Side-chain edits in a nanobody against a DUF4440 domain-containing protein

The starting design is a nanobody that sits against a bacterial DUF4440 domain-containing protein, using its three CDR loops and part of its framework. All structures and binding effects described here are computed, and none has been measured.

Target sequence: MNDDELAIRQLVETWMAATKAGDLPTVLDLMSEDVIFMTPGAEPFGKAAFAAASESMRNARIDGRSDIREIQILGDWAYLRNHIEMSATLDGGKVMRRSGYTLTILRKEPDGRWRLARDANLLTDQK

Starting nanobody sequence: QVQLVESGGGLVQAGGSLRLSCAASGFIFGIGLLAWFRRAPGKEREFVAAINTSTGKTFYTDSVKGRFTISRDHAKNTVSLQMNSLRPEDTAVYYCAANTPGNMILYGFGERYWGQGTRVTVSA

Predicted complex (target, then binder):
């Protein structure tokens, strides 16, 4: 197995587990300092804005799963196409469900670790 | 309706200080995060700082850590940004923003409200 592919698959597993555990420091360590996230209806945002928004959701109970559909490695760059199902239970008991695809660009940084560099989140509401 | 009105912008020399204020009015139930963004000429609007309205926890983009301080006055329903040790690269229009809870990085939910902006110019 390609060591870079294994590392990227392990990165996704760590991201999902840390998200469900509310472990924001671990999630932040998986992204580059200049990461850009894109979601429908909002301007792109970076690592500090991600941290602020995640903390505002700290009481939400999050569950989910990932089904990696494609990993392509191009030297020190890679892209990942991932199908995700997520649910969040907010304060007051409201449950939101979303599913769909993400497209993630990763870079192998000088320390030898892969990190998220760009992420496009195409998830939509589920019934 | 939420209305956000920024004030306190102006011209200042490098190394100087300014304090921006943002007054929030209208219906503000459910606002979970108050923030400052900025847009320099020809660039995308970027995050500067935020404060969680219930916990008071603050967040800063790296380029302003140690120089800028965000704070909230509950009695006056205002958020402020104290900007010290200003640099020419801090020149931008600064926007106040408010987000409802459940806003989105994880899931793309919620609404963000914007003020009209206040201009800050830092001369060399």
């Amino acid at each position: 197995m390609n060591d870079d592919e294994l590392a990227i698959r392990q990165l996704v597993e760590t991201w999902m587990a840390a998200t469900k555990a509310g472990d924001l420091p671990t999630v932040l360590d998986l992204m580059s300092e200049d990461v850009i996230f894109m979601t429908p209806g909002a301007e792109p945002f970076g690592k500090a804005a991600f941290a602020a928004a995640s903390e505002s959701m700290r009481n939400a109970r999050i569950d989910g799963r990932s089904d990696i559909r494609e990993i392509q490695i191009l030297g020190d760059w890679a892209y990942l196409r991932n199908h995700i199902e997520m649910s969040a239970t907010l304060d007051g008991g409201k449950v939101m469900r979303r599913s769909g695809y993400t497209l993630t660009i990763l870079r192998k940084e000088p320390d030898g670790r892969w990190r998220l560099a760009r992420d496009a989140n195409l998830l939509t509401d589920q019934k | 309706q939420v209305q956000l009105v920024e004030s306190g912008g102006g011209l200042v020399q490098a190394g100087g200080s300014l304090r921006l204020s943002c007054a929030a009015s209208g219906f503000i139930f459910g606002i979970g995060l108050l923030a400052w963004f900025r847009r320099a000429p020809g660039k995308e609007r970027e995050f500067v700082a935020a404060i969680n309205t219930s916990t008071g926890k603050t967040f800063y983009t790296d380029s302003v850590k140690g120089r800028f301080t965000i704070s909230r006055d509950h009695a006056k329903n205002t958020v402020s940004l104290q900007m010290n040790s200003l640099r020419p690269e801090d020149t931008a229009v600064y926007y106040c923003a408010a987000n409802t809870p459940g806003n989105m990085i994880l899931y793309g939910f919620g609404e963000r409200y914007w003020g009209q902006g206040t201009r800050v110019t830092v001369s060399a």

Numbering runs sequentially along each chain and follows no antibody scheme. The binder's Leu33, Phe47, Lys57 and Phe59, with CDR3 residues 104 to 106, cover an alanine-rich target helix spanning Ala48 to Met57. Binder Phe109 rests on target strand residues Met96 and Arg98, and framework Arg39 forms a salt bridge with target Glu43. Each round edits the working design, the best one so far.

Round 1 changes Ala50 to Tyr in CDR2, where the alanine only grazes target Ala52. The variant is predicted to be a severely compromised binder. It has no reliable pose, probably because a large ring cannot fit so close to the helix.

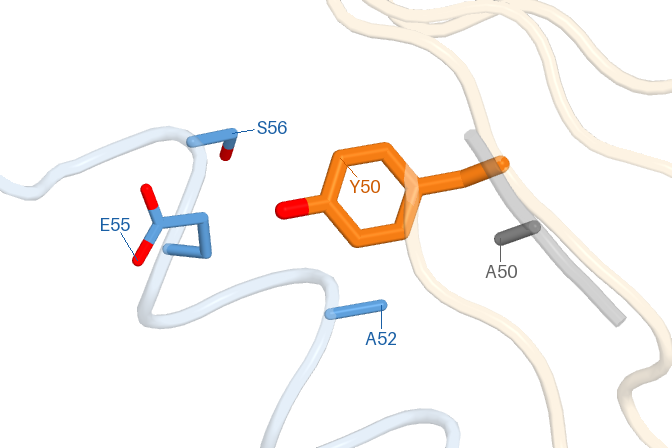
Ala50 to Tyr, with the old side chain gray, the new one orange, and target Ala52, Glu55 and Ser56 blue. These views use one predicted model apiece and draw its polar contacts as dashes; some don't hold up in repeat predictions, and the text doesn't count them.

Round 2 changes Thr55 to Arg in CDR2, where the threonine lightly brushes target Glu55 and Arg58. Predicted binding is on par with that of the working design. The arginine pairs with Glu55 but also lies against the like-charged Arg58, so attraction and repulsion may cancel. Binder Ile105 gains contact with target Met57, but the edit is not kept.

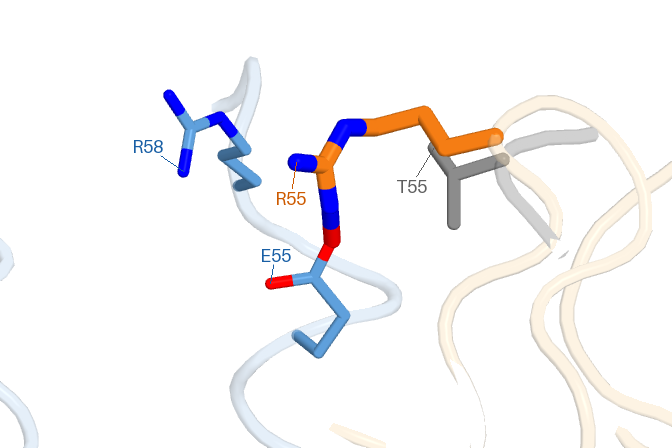
Thr55 to Arg, with target Glu55 and Arg58.

Round 3 changes Phe59 to Leu in CDR2, replacing a ring that covers target Ala51, Ala52 and Glu55. With this edit, the complex is expected to be far less stable. No dependable pose emerges. Alanines leave a helix face fairly flat, and a broad ring plausibly covers it better than a branched leucine.

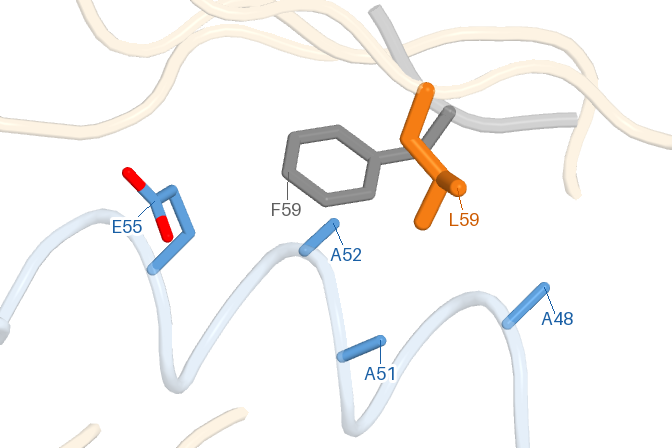
Phe59 to Leu, with target Ala48, Ala51, Ala52 and Glu55.

Round 4 changes Phe109 to Leu in CDR3, where the ring lies on target Met96 and Arg98. In predicted standing, the variant roughly matches the working design. Leucine touches the same residues, suggesting that this contact needs no aromatic ring. Phe109 stays.

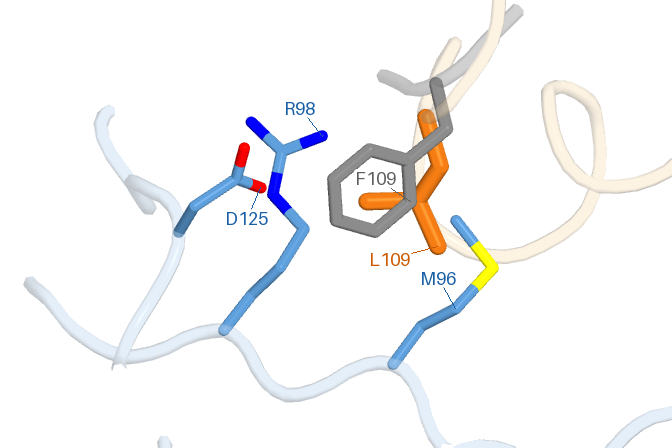
Phe109 to Leu, with target Met96, Arg98 and Asp125.

Round 5 changes Lys57 to Glu in CDR2, where the lysine leans on target Glu55. The glutamate form is predicted to perform far worse than the working design. Its placement is uncertain, but the likely cause is a negative charge brought up against another.

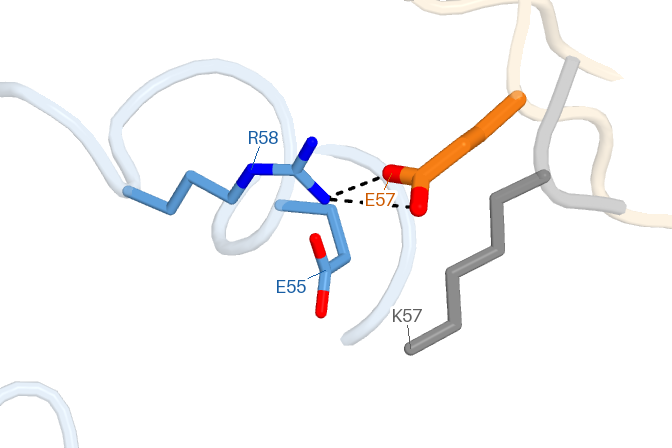
Lys57 to Glu, with target Glu55 and Arg58.

Round 6 changes Leu33 to Met in CDR1, at a contact with target Ala52. Predicted binding goes down. There is no trustworthy pose to explain why, although flexible methionine may fill this space less snugly than leucine.

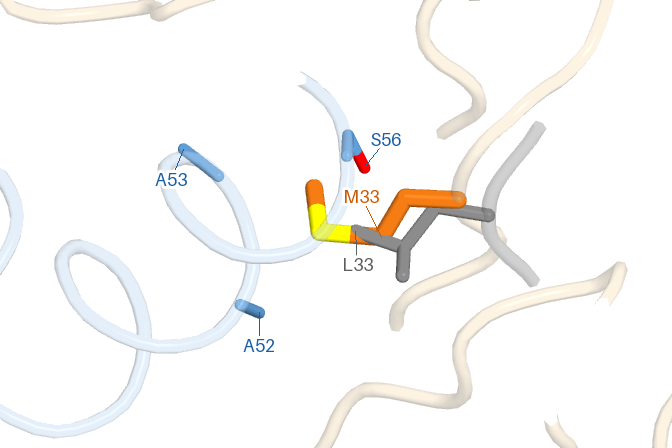
Leu33 to Met, with target Ala52, Ala53 and Ser56.

Round 7 changes Ile105 to Val in CDR3, where isoleucine touches target Phe45 and Ala53. The variant is modelled as a binder about equivalent to the working design. Valine holds Phe45 and gives up Ala53, so that extra reach seems to matter little in this pose. Ile105 stays.

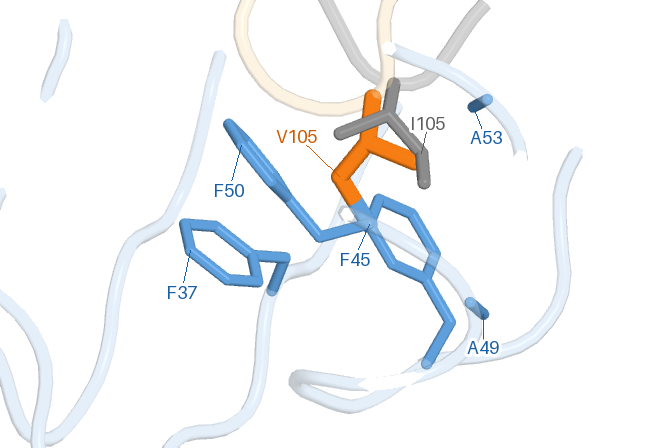
Ile105 to Val, with target Phe37, Phe45, Ala49, Phe50 and Ala53.

Round 8 changes Leu33 to Arg, again at the contact with target Ala52. Computed binding is far worse than that of the working design. No pose can be assigned with confidence. A long, charged side chain probably suits this nonpolar patch even less than methionine does.

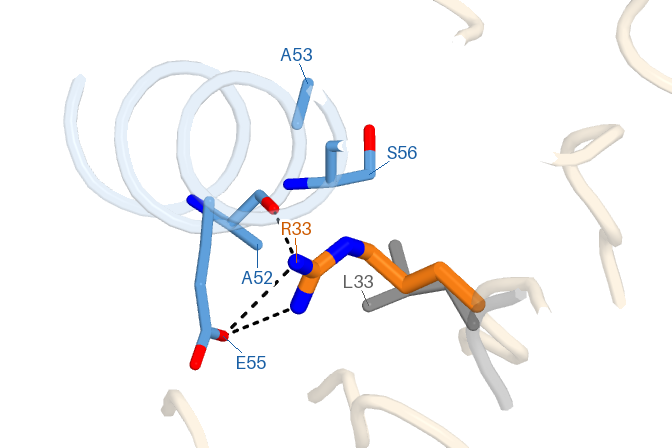
Leu33 to Arg, with target Ala52, Ala53, Glu55 and Ser56.

Round 9 changes Ser54 to Glu in CDR2, where the serine has no lasting contact with the target. The resulting complex is expected to be more stable. Glutamate forms a salt bridge with target Arg58, in the loop after the helix, and binder Leu106 gains contact with target Met86. The longer, acidic side chain likely helps by reaching a charge that serine cannot. This variant becomes the working design.

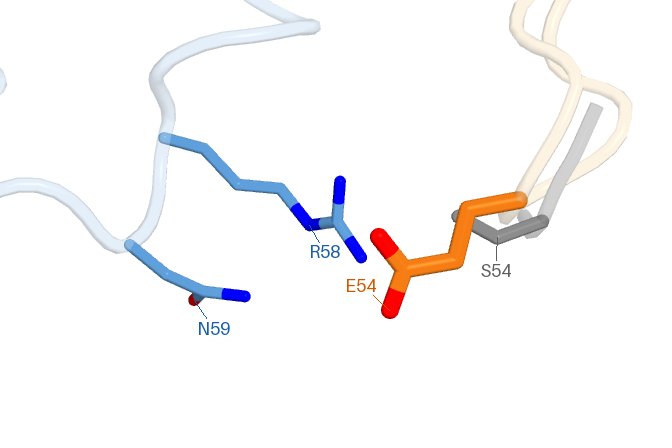
Ser54 to Glu, with target Arg58 and Asn59.

Round 10 changes Thr55 to Trp, where the threonine still only skims target Glu55 and Arg58. In the predictions, it greatly underperforms the working design. It yields no reliable pose. Since flexible arginine was tolerated here, the trouble may be the rigid bulk of tryptophan.

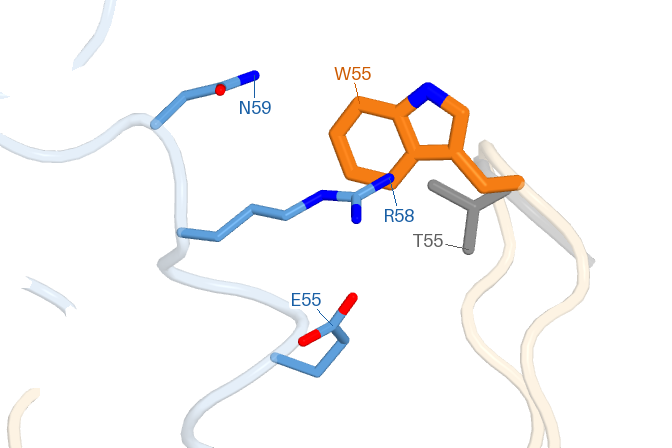
Thr55 to Trp, with target Glu55, Arg58 and Asn59.

Round 11 changes Gly102 to Glu in CDR3, where glycine makes glancing contact with target Ala53, Ser56 and Met57. This form is predicted to perform far better than the working design. The pose shifts, and Glu102 lies on target Met96. Binder Met104 gains target Met57, binder Ile105 gains target Leu90, and binder Leu106 trades target Met86 for Met96. The benefit may owe as much to this rearranged hydrophobic packing as to the glutamate itself. The edit is carried forward alongside Glu54.

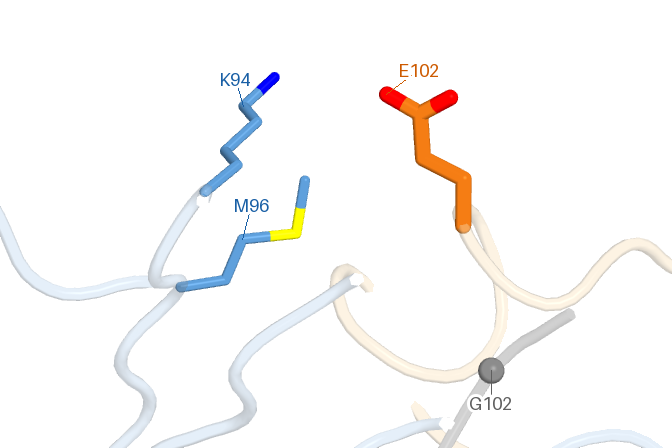
Gly102 to Glu, with the old binder laid onto the new pose, beside target Lys94 and Met96.

Round 12 changes Phe109 to Trp. In the shifted pose, the phenylalanine nestles among target Phe45, Phe50, Ala53, Ser54 and Met57, with a backbone hydrogen bond to target Thr39. Modelled binding falls. Tryptophan keeps only Phe45 and Ala53 of these, while adding packing and a hydrogen bond at target Ala49. Binder Arg112 loses its hydrogen bond to the backbone of target Pro40, and binder Trp114 leaves target Glu43. The larger ring apparently cannot seat as well in this pocket.

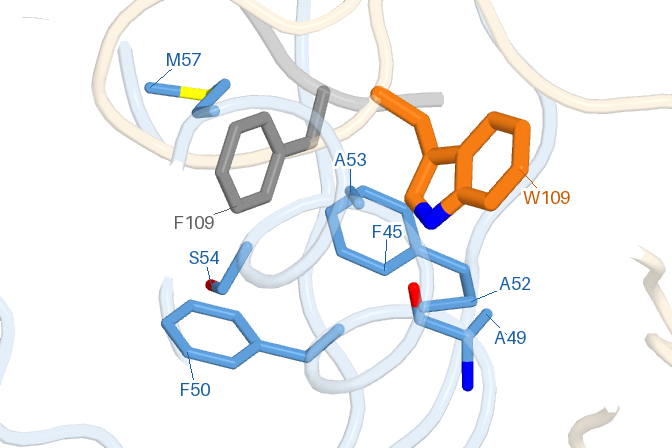
Phe109 to Trp, with target Phe45, Ala49, Phe50, Ala53 and Met57.

Round 13 changes Phe59 to Arg, replacing the ring over target Ala51, Ala52 and Glu55. The variant is predicted to be a much weaker binder. Arginine still touches both alanines and makes a salt bridge with Glu55, but the bridge from binder Glu54 to target Arg58 disappears. Even relief of a like-charge approach between binder Asp62 and target Glu33 does not compensate. Together with the leucine result, this suggests that the flat ring matters.

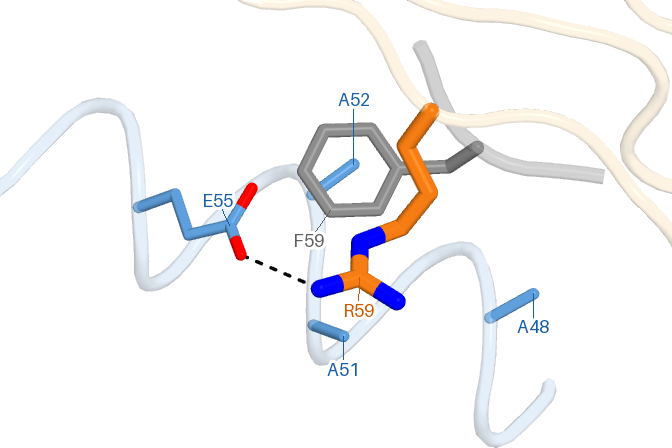
Phe59 to Arg, with target Ala48, Ala51, Ala52 and Glu55.

Round 14 changes Leu33 to Ile, where leucine now touches target Ala52 and Ser56. Predicted binding is worse than that of the working design. Isoleucine retains only Ser56. Binder Thr55 gains a hydrogen bond to target Glu55, while binder Phe109 picks up target Ala49 but loses Thr39, Phe45 and Phe50. Branching nearer the backbone may alter how the binder sits, and all three replacements point to a need for leucine's shape.

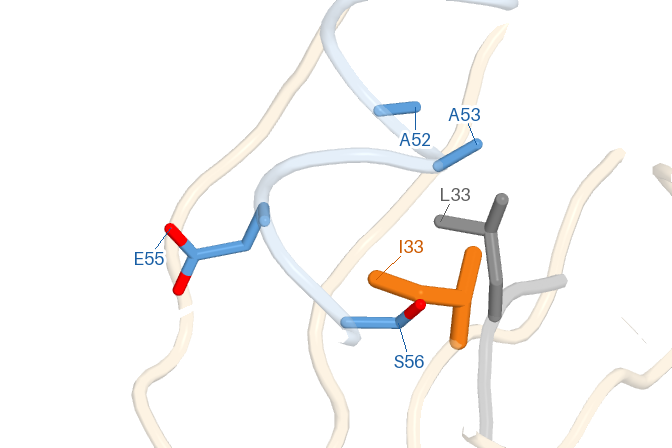
Leu33 to Ile, with target Ala52, Ala53, Glu55 and Ser56.

Round 15 changes Gly108 to Asp in CDR3, where glycine just reaches target Arg98. With aspartate there, the complex is expected to be far less stable. A salt bridge to Arg98 forms and binder Met104 gains target Ser56, but neighbouring Phe109 loses its hydrogen bond to target Thr39 and its contact with target Ser54. Glycine probably permits the loop shape that seats Phe109.

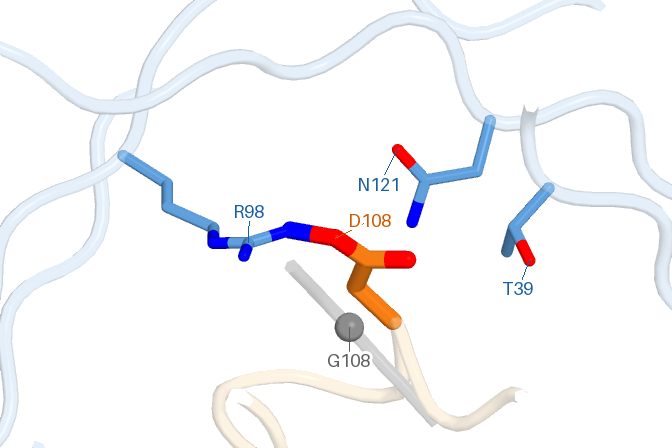
Gly108 to Asp, with target Thr39, Arg98 and Asn121.

Round 16 changes Asn52 to Val in CDR2, where asparagine makes only faint contact with target Glu55, Ser56 and Arg58. The variant is predicted to outperform the working design. Valine settles against Glu55 and Ser56. Binder Leu33 adds target Ala53, binder Glu54 hydrogen bonds to target Asn59, and binder Thr55 rests on target Arg58. A compact nonpolar side chain seems to let CDR2 fit more closely around the end of the helix, and the edit is kept.

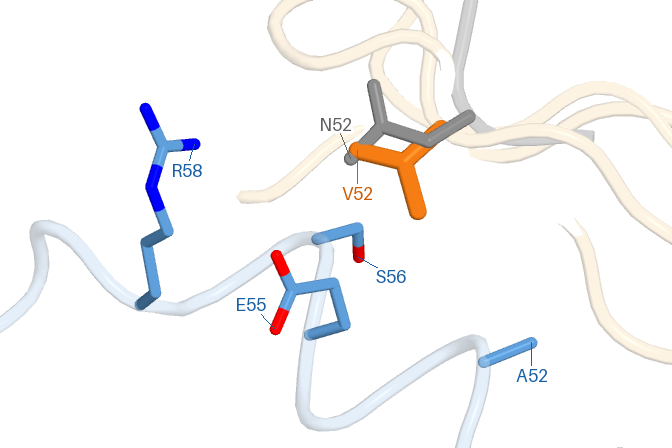
Asn52 to Val, with target Ala52, Glu55, Ser56 and Arg58.

The best design overall combines Ser54 to Glu, Gly102 to Glu and Asn52 to Val. It is predicted to bind far better than the start, and its interface is modelled with confidence.

Final nanobody sequence: QVQLVESGGGLVQAGGSLRLSCAASGFIFGIGLLAWFRRAPGKEREFVAAIVTETGKTFYTDSVKGRFTISRDHAKNTVSLQMNSLRPEDTAVYYCAANTPENMILYGFGERYWGQGTRVTVSA

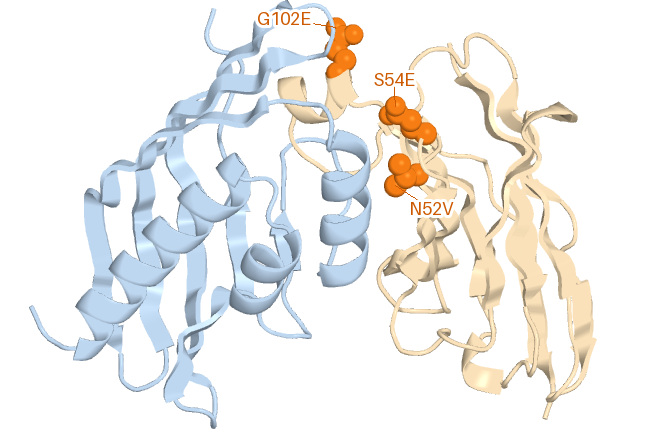
The whole final complex, with the target pale blue, the binder pale orange and the side chains that differ from the start as orange spheres.

Against this target, the predictions favor close, mostly nonpolar coverage of the alanine-rich helix: leucine at binder position 33, a compact valine at 52, a flat phenylalanine at 59 and a small residue at 50. In CDR3 they favor Phe109 in the pocket by target Phe45 and Phe50, glycine at 108, and hydrophobic residues at 104 to 106 over target Met57, Leu90 and Met96. Around this core they favor complementary charges, with binder Glu54 at target Arg58, binder Lys57 beside target Glu55, and binder Glu102, which pairs with target Lys94 in the final model. Framework Arg39 and Phe47 keep their contacts, though no edit tests them.

The predictions disfavor bulky rings at binder positions 50 and 55, a larger ring at 109, an acid at 57, and charged replacements at 33, 59 or 108. A new salt bridge is no guarantee of better predicted binding, and it appears to pay only when it avoids like charges and leaves the surrounding fit intact.